Side-chain swaps in an antibody against a bacterial dihydrolipoyl dehydrogenase

The target was a bacterial dihydrolipoyl dehydrogenase, possibly just one domain of it.

Target sequence: MSESIKLIYKILKILEQSMDYPEFDVDRLSPEALGISASRRDALLEMLLKKGYIDGIEVKKYIGDKYNTVIGIENIKITIDGLEYLEDNSLMKKAANLAKGIAEIVS

Starting antibody Fv, numbered sequentially along each chain: VH: QVQLVQSGAEVKKPGSSVKVSCKASGGTFNGYFLSWVRQAPGQGLEWMGRIITSYGTANYAQKFQGRVTITADKSTSTAYMELSSLRSEDTAVYYCARGLGDGEESLLGFAYWGQGTLVTVSS VL: DIQMTQSPSSVSASVGDRVTITCRASQGNSLFLAWYQQTPGKAPKLLIYAASTLQSGVPSRFSGSGSGTDFTLTISSLQPEDFATYYCQQKYLRKYTFGPGTKVDIK

Structure prediction before any mutation:
């Protein structure tokens, strides 16, 4: 998995886990907590929004800015499509591990 | 190994300000959350606020809002806490502190503490 | 800002005793609940983070538990070096709050 795909999975997992709490702690998605630049964090969130995996944020284009800015992260939510993405990737990982185990036995 | 080294003890008069420094060594300064915590003699720990060292964005406990300013200088790997309009009840040991490591662990608990700076406010 | 309480405010115990300290947060998240030990004249020492994860170098007689708003620190067999004051700490959103502390005196 690419580093960006690993981060997308991590972002969705954080949001899925955060459903247990009434308010979202935005520090968990801070550039510092994710270990990336602010522009990269915003780009990943915009991609997730466009895919329909998250909702509740706004993308703002400021005059003179090279990149869009994400605001309203405190309102971020995972969608059903985002939950299905997490489930599909978990099932694929389990299937890959099973296939490795079968291959080792047959060899 | 991260070390946090604070400036020395200070004696201040009521109504003045104090600025305490906290220099980080042995690790990366940028990309961290750094907090200030104080403790008056015989009292408990009191979180004052924190700064995101990369951006200089700070958040403060409501009790100190309007009197405290936390800043950082990336070029010297040093954070500062300034408390204004000092009163005798501001007499305390002031600590800087930061989290376990990089990334998400930086949020979980304060693993690294400065040695503390005694600020005495007396007439 | 959230409110934190600790119980008891102090306790006297003998070496070998089991000591239990409780902490309540008005708004809680076990991921951001930490416990600290402080001996006189020294900076606090992190014992436990994420409610139950033991910090490196901390003796296994220390353990943490709890969820929601109620949390517990347990010392399974008190040692002479455990004479100290113990604080819980909760991160809620962008702010941290310490509990008022529990002083443990060894008889």
């Amino acid at each position: 998995m690419s580093e960006s795909i690993k981060l997308i999975y991590k972002i969705l997992k954080i949001l899925e886990q955060s459903m247990d709490y009434p308010e979202f702690d935005v520090d968990r998605l801070s550039p510092e907590a994710l270990g990336i630049s602010a522009s990269r964090r915003d780009a990943l969130l915009e991609m997730l929004l466009k895919k329909g995996y998250i909702d509740g944020i706004e993308v703002k284009k400021y005059i003179g800015d090279k990149y869009n800015t994400v605001i309203g992260i405190e309102n971020i939510k995972i969608t059903i499509d985002g939950l299905e993405y997490l489930e599909d990737n978990s099932l694929m990982k389990k299937a890959a591990n099973l296939a490795k185990g079968i291959a080792e036995i047959v060899s | 190994q991260v070390q946090l080294v604070q400036s020395g003890a200070e004696v201040k008069k009521p109504g003045s300000s104090v600025k305490v420094s906290c220099k980080a060594s042995g690790g990366t300064f940028n990309g961290y959350f750094l907090s200030w915590v104080r403790q008056a003699p015989g009292q408990g720990l009191e979180w004052m606020g924190r700064i995101i060292t990369s951006y200089g964005t700070a958040n403060y406990a409501q009790k100190f809002q309007g009197r405290v300013t936390i800043t950082a200088d990336k070029s010297t790997s040093t954070a500062y806490m300034e408390l204004s309009s000092l009163r005798s009840e501001d007499t305390a040991v002031y600590y800087c502190a930061r989290g376990l490591g990089d990334g998400e662990e930086s949020l979980l608990g304060f693993a690294y503490w400065g040695q503390g700076t005694l600020v005495t406010v007396s007439s | 800002d959230i409110q934190m309480t600790q119980s008891p405010s102090s306790v006297s115990a003998s070496v070998g005793d089991r000591v239990t300290i409780t902490c309540r947060a008005s708004q809680g998240n076990s991921l951001f609940l930490a416990w600290y030990q402080q001996t006189p004249g020294k900076a606090p020492k992190l014992l436990i983070y994420a409610a139950s994860t033991l910090q490196s170098g901390v003796p296994s007689r220390f353990s943490g538990s709890g969820s929601g708003t109620d949390f517990t620190l347990t010392i399974s067999s008190l040692q002479p070096e455990d004479f100290a004051t113990y604080y819980c700490q909760q991160k809620y959103l962008r702010k941290y709050t310490f509990g008022p502390g529990t002083k443990v005196d060894i008889k």

All structures and binding outcomes here were predicted by computer, and none was measured.

The first trial paired heavy-chain Ile52Val with light-chain Asn29Leu. Ile52, in CDR-H2, had rested against target Glu32, while Asn29, in CDR-L1, had packed against target Tyr21 and hydrogen-bonded to it. Predicted binding strength was far lower than for the incumbent (the best design so far, here the starting one). No reliable bound structure emerged. Valine is a carbon smaller than isoleucine and leucine's side chain cannot hydrogen-bond, so either swap could have been responsible.

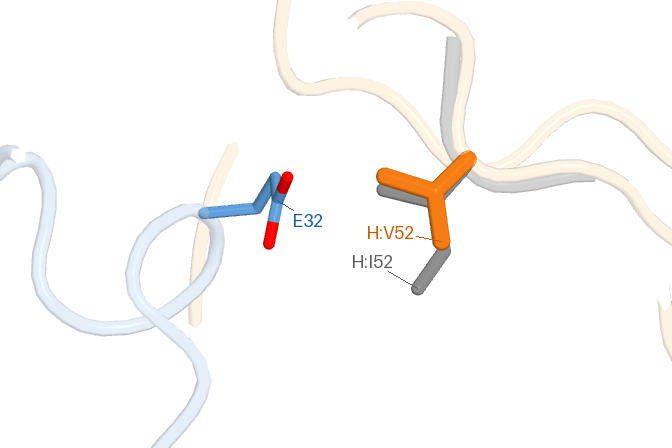
Heavy-chain Ile52Val near target Glu32, overlaid on the incumbent's pose, with the old side chain gray, the new one orange and the target blue. In every panel, a dashed line is a polar contact in that particular model; a bond that most other predictions lack is treated as absent in the text.

The next trial was light-chain Phe32Trp, at a CDR-L1 position whose ring had lain against target Arg28. The variant behaved as a poorer binder in the prediction. Tryptophan still met Arg28, but heavy-chain Tyr55 traded its contact with target Glu32 for one with Pro31. The larger ring may have nudged the antibody into a less favorable fit.

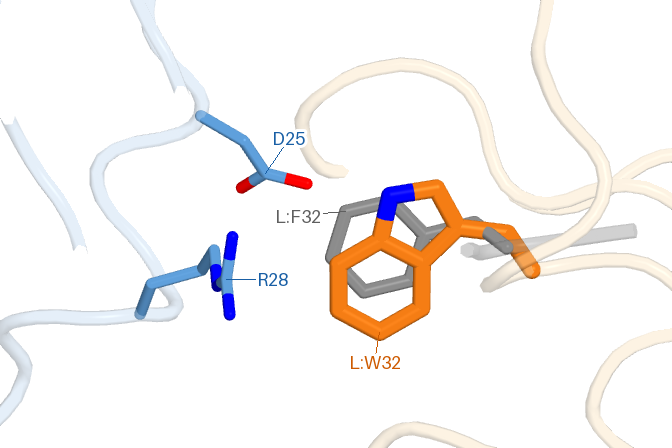
Light-chain Phe32Trp with target Asp25 and Arg28.

Heavy-chain Gly31Ala and Arg50Trp were tried together. Gly31, in CDR-H1, had only grazed target Glu32, whereas Arg50, in CDR-H2, had formed a salt bridge with target Asp27. The pair sharply reduced predicted affinity, leaving the complex uncertain. Replacing a charge partner with a bulky neutral ring was the likelier cause, although the alanine could not be cleared.

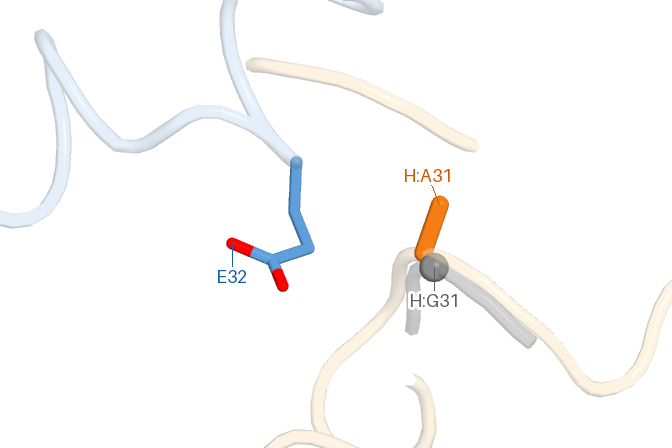
Heavy-chain Gly31Ala near target Glu32, overlaid on the incumbent's pose.

Light-chain Leu93Lys altered a CDR-L3 residue that had sat against target Glu23 and Asp25. Modelled binding fell far below the incumbent's, and the antibody could not be placed with confidence. Lysine might have seemed a natural partner for two acidic residues, but the site apparently valued leucine's branched, nonpolar shape more than an opposite charge.

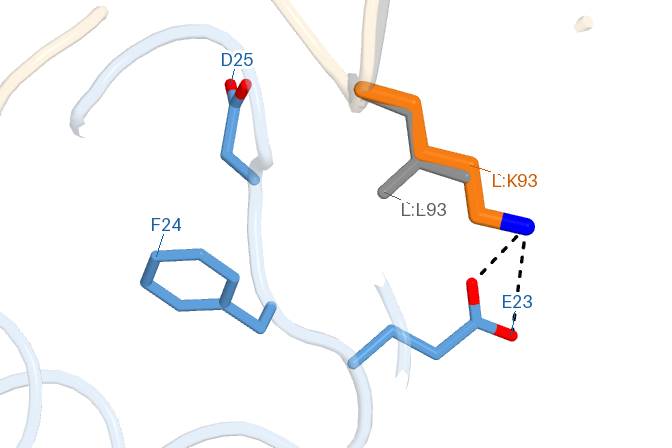
Light-chain Leu93Lys with target Glu23, Phe24 and Asp25.

Heavy-chain Leu107Glu came next, in CDR-H3, where the leucine had nestled against target Asp27 and Arg28. This variant was predicted to be a severely compromised binder and yielded no dependable structure. Glutamate could in principle pair with Arg28, but it probably spoiled a close nonpolar fit and brought a negative charge beside Asp27.

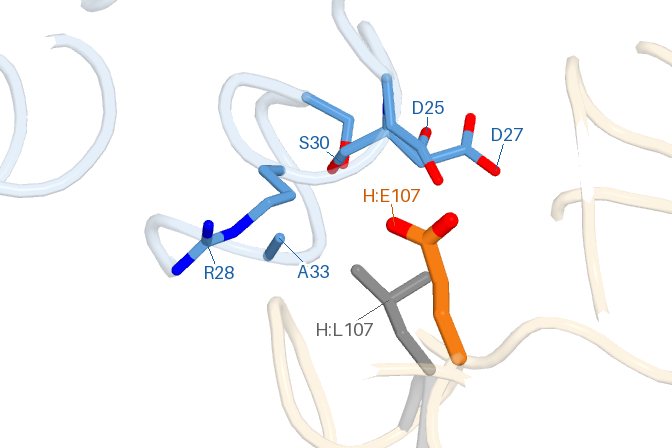
Heavy-chain Leu107Glu overlaid on the incumbent's pose, with target Asp25, Asp27, Arg28, Ser30 and Ala33.

Another trial combined heavy-chain Tyr55Glu with light-chain Arg94Leu. Tyr55, in CDR-H2, had leaned on target Glu32 and Ala38, and Arg94, in CDR-L3, had just brushed target Val26 and Asp27. Together the swaps enhanced predicted affinity, and both were carried into a new incumbent. Leu94 now packed against Val26 and Asp27, while Glu55 lay close to the like charge of Glu32, normally a liability. Removing the long arginine may have eased the fit, but the contacts gave no clear explanation, and neither swap could be credited alone.

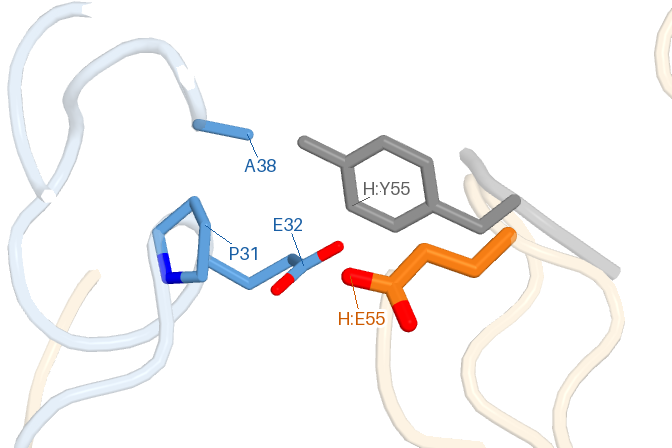
Heavy-chain Tyr55Glu with target Pro31, Glu32 and Ala38.

Light-chain Phe32Asp returned to the ring that had covered target Arg28. Computed binding strength was lower than the incumbent's. The aspartate made no salt bridge with Arg28 and instead sat near target Asp25, while light-chain Asn29 stopped packing against target Tyr21. Loss of the aromatic surface and repulsion between the acids probably both contributed.

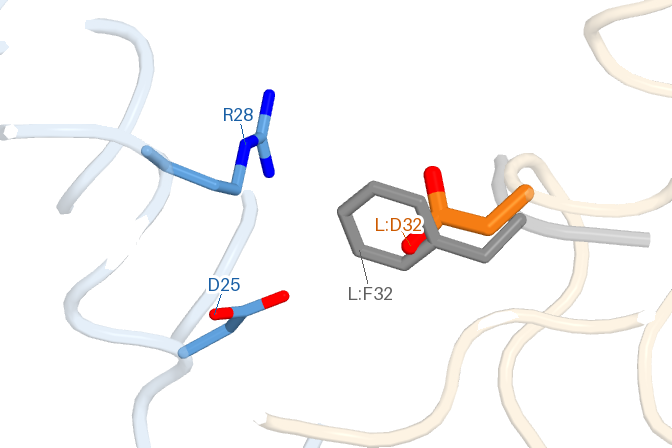
Light-chain Phe32Asp with target Asp25 and Arg28.

Heavy-chain Ile52Leu was then paired with light-chain Leu94Gly. The isoleucine had touched target Glu32, and the leucine target Val26 and Asp27. The variant behaved as a much weaker binder in the model, with no trustworthy docking. Moving the branch point at position 52 may have disturbed the packing, or glycine may have made CDR-L3 too flexible. The trial could not separate these possibilities.

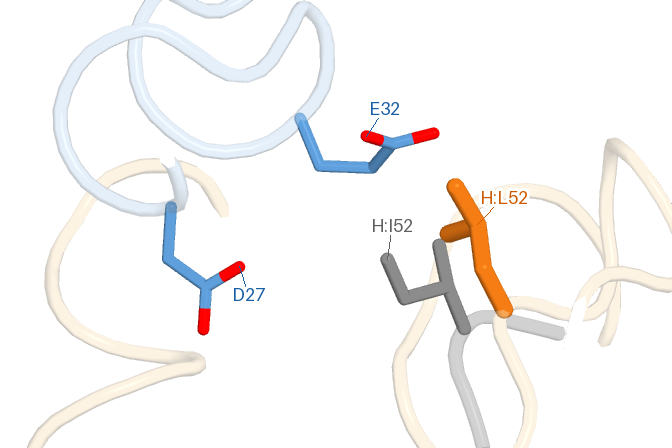
Heavy-chain Ile52Leu with target Asp27 and Glu32.

Heavy-chain Glu104Lys reversed a charge in CDR-H3. The glutamate had formed a salt bridge with target Arg28, and its backbone had hydrogen-bonded to that of target Ala33. The swap greatly reduced expected affinity, and the binding mode was left unresolved. Lysine has the same backbone groups, so the likely cause was the side chain, which would have turned attraction to Arg28 into repulsion.

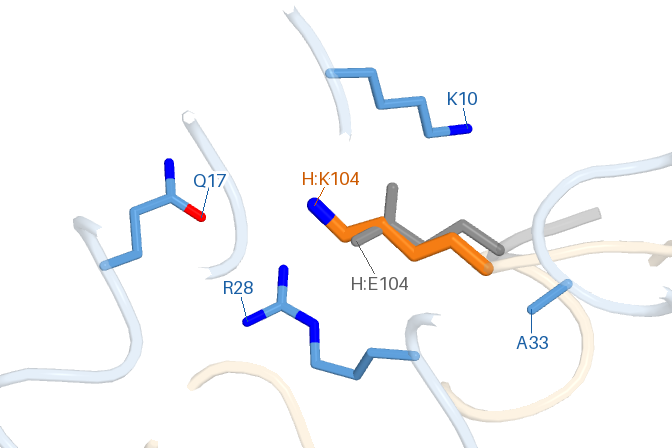
Heavy-chain Glu104Lys overlaid on the incumbent's pose, with target Lys10, Gln17, Arg28 and Ala33.

Two light-chain swaps in CDR-L1, Gly28Leu and Phe32Leu, followed. Gly28 had been at the fringe of target Tyr21, and Phe32 had packed against target Arg28. Predicted binding came out weaker than the incumbent's. Leu28 reached Tyr21, but Leu32 left Arg28 and only skimmed target Asp25. Light-chain Asn29 lost its packing with Tyr21, as did light-chain Leu94 with target Asp27. Meanwhile heavy-chain Gly103 gained a backbone hydrogen bond to target Glu32, and heavy-chain Leu107 met target Ala33. These gains apparently did not repay the losses. Removing the ring was a plausible cause, given the other results at that position, though Leu28 may have shared the blame.

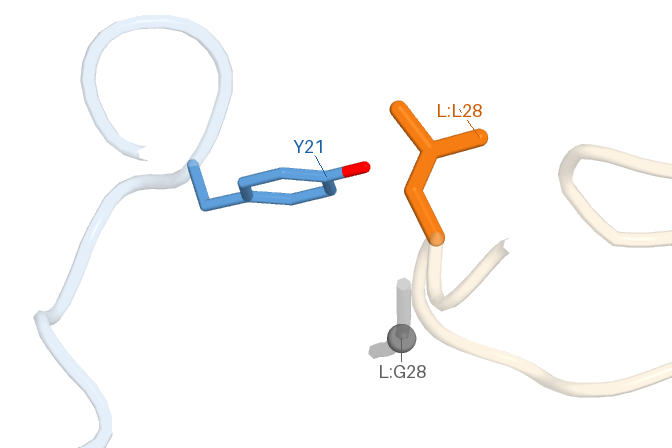
Light-chain Gly28Leu with target Tyr21.

Heavy-chain Leu107Met kept a nonpolar side chain where the incumbent's leucine rested on target Asp27. The variant was modelled as a far poorer binder. Methionine touched target Arg28 and Ala33 as well as Asp27, so the contacts did not explain the drop. Together with the glutamate result, it suggested that leucine's particular shape mattered, since both replacements were longer and more flexible.

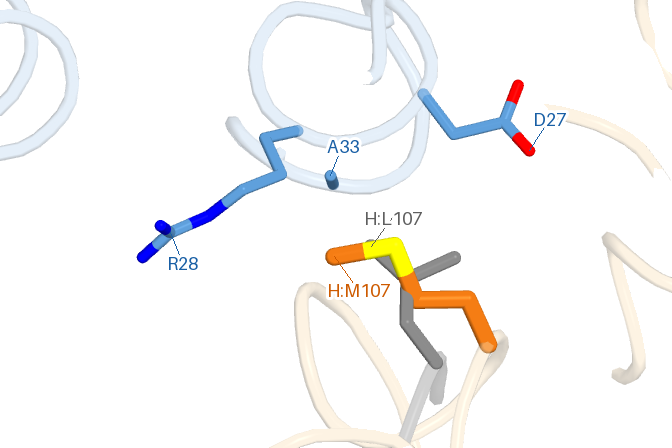
Heavy-chain Leu107Met with target Asp27, Arg28 and Ala33.

Heavy-chain Ile52Asp, made alone, replaced the side chain lying against target Glu32. It lowered predicted affinity. The aspartate placed a negative charge near Glu32, probably adding repulsion while giving up nonpolar contact. The earlier valine and leucine variants had fared worse without any added charge, but each had carried a second swap.

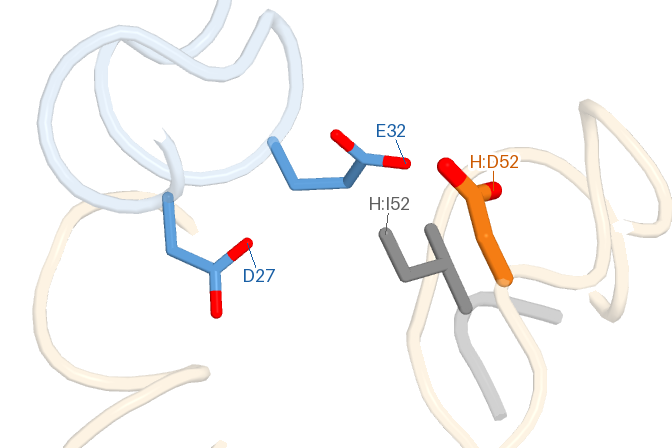
Heavy-chain Ile52Asp with target Asp27 and Glu32.

Heavy-chain Ser54Gly removed a CDR-H2 side chain from a residue that had hydrogen-bonded to target Glu32 in the incumbent. Expected binding strength was far below the incumbent's, and no convincing complex formed. A hydroxyl is a good donor to a carboxylate, so losing it probably mattered, and glycine may also have loosened the loop.

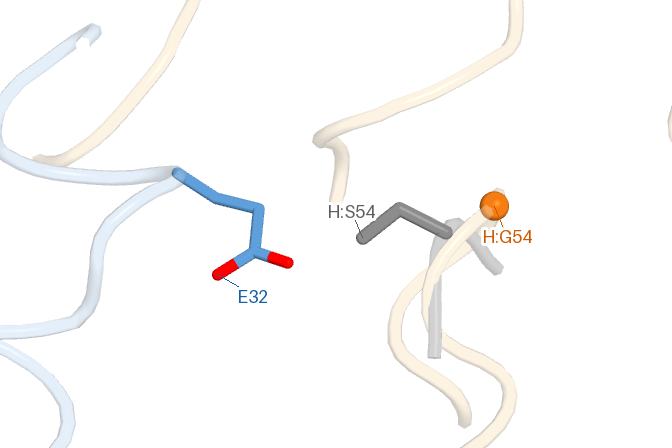
Heavy-chain Ser54Gly near target Glu32, overlaid on the incumbent's pose.

Light-chain Leu93Ala shortened a residue that, in the incumbent, packed against target Glu23. The variant behaved as a weaker binder in the prediction. Alanine still touched Glu23, and light-chain Tyr92 picked up a contact with target Pro22. A methyl group presumably filled the space less well than leucine, although it cost less than lysine had.

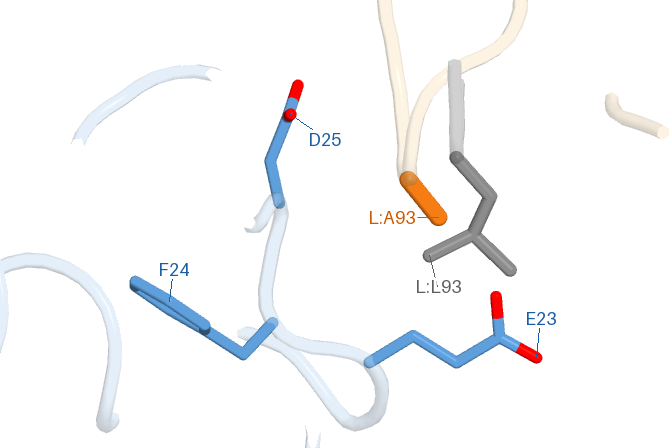
Light-chain Leu93Ala with target Glu23, Phe24 and Asp25.

Light-chain Leu94Ala made the same change one position along, where leucine had lain against target Val26 and Asp27. The swap enhanced predicted affinity, and the variant became the incumbent. Alanine made only glancing contact with Asp27, so leucine's packing had evidently been dispensable. A small side chain may have let the neighboring residues settle better, while restraining the backbone more than glycine would.

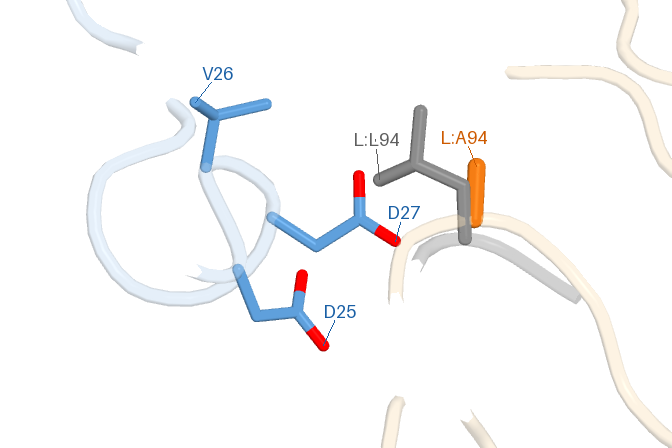
Light-chain Leu94Ala with target Asp25, Val26 and Asp27.

Light-chain Lys91Asn and Leu93Asn were made together in CDR-L3. Lys91 had formed salt bridges with target Asp25 and Asp27 and packed against the latter, while Leu93 had contacted target Glu23 and Asp25. Computed binding was far weaker than the incumbent's, with no well-defined bound arrangement. Neutral asparagine could not replace the salt bridges, but other swaps at position 93 had been harmful alone, so the loss could not be pinned on position 91.

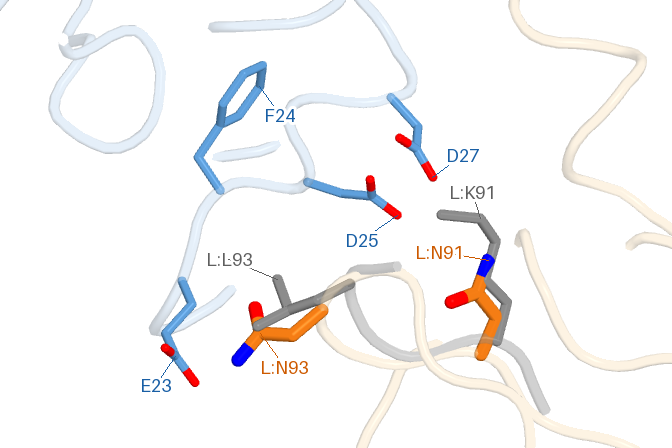
Light-chain Leu93Asn and Lys91Asn overlaid on the incumbent's pose, with target Glu23, Phe24, Asp25 and Asp27.

The best design overall thus differed from the start by heavy-chain Tyr55Glu and light-chain Arg94Ala, the latter reached by way of leucine. It was predicted to bind far better than the starting antibody, through a confidently modelled interface.

Final sequence: VH: QVQLVQSGAEVKKPGSSVKVSCKASGGTFNGYFLSWVRQAPGQGLEWMGRIITSEGTANYAQKFQGRVTITADKSTSTAYMELSSLRSEDTAVYYCARGLGDGEESLLGFAYWGQGTLVTVSS VL: DIQMTQSPSSVSASVGDRVTITCRASQGNSLFLAWYQQTPGKAPKLLIYAASTLQSGVPSRFSGSGSGTDFTLTISSLQPEDFATYYCQQKYLAKYTFGPGTKVDIK

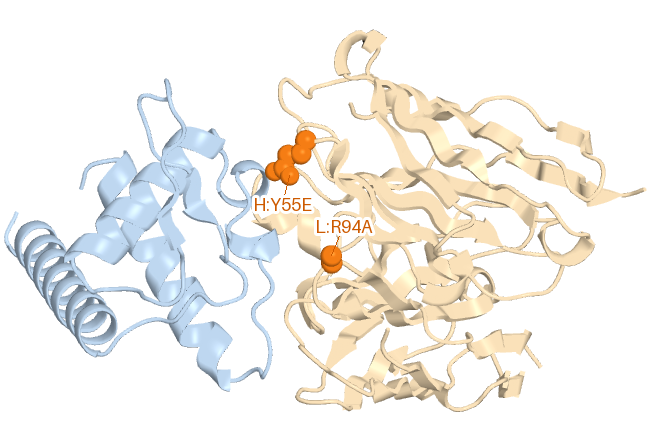
The whole final complex, with the target pale blue, the antibody pale orange and the side chains that differ from the start as orange spheres.

The predictions favored a binder that matched the charges of a mostly acidic patch, running from a target loop at Tyr21 to Asp25 into helical residues Asp27, Arg28 and Glu32. Heavy-chain Arg50 and light-chain Lys91 supplied positive partners for target Asp27, with Lys91 also reaching Asp25, although both were changed only in double swaps. Target Arg28 was best served by an acid at heavy-chain 104 and phenylalanine at light-chain 32. Target Glu32 favored a hydrogen-bonding serine at heavy-chain 54 and isoleucine at heavy-chain 52.

Shape appeared to matter as much as charge. Leucine was preferred at both heavy-chain 107 and light-chain 93, despite their charged neighbors on the target, while light-chain 94 did best with a small alanine. Heavy-chain Phe33 against target Asp27 and Glu32, and light-chain Tyr92 bonded to target Glu23, persisted but were never varied. Light-chain Asn29 at target Tyr21 was never changed alone.

The predictions argued against breaking the salt bridges, resizing well-fitted nonpolar side chains, and replacing them with charged ones merely because an opposite charge lay nearby. Acids beside the target's own acids were generally unfavorable, with heavy-chain Glu55 an exception whose individual effect remained unknown. Extra contacts alone were no guide to better predicted binding.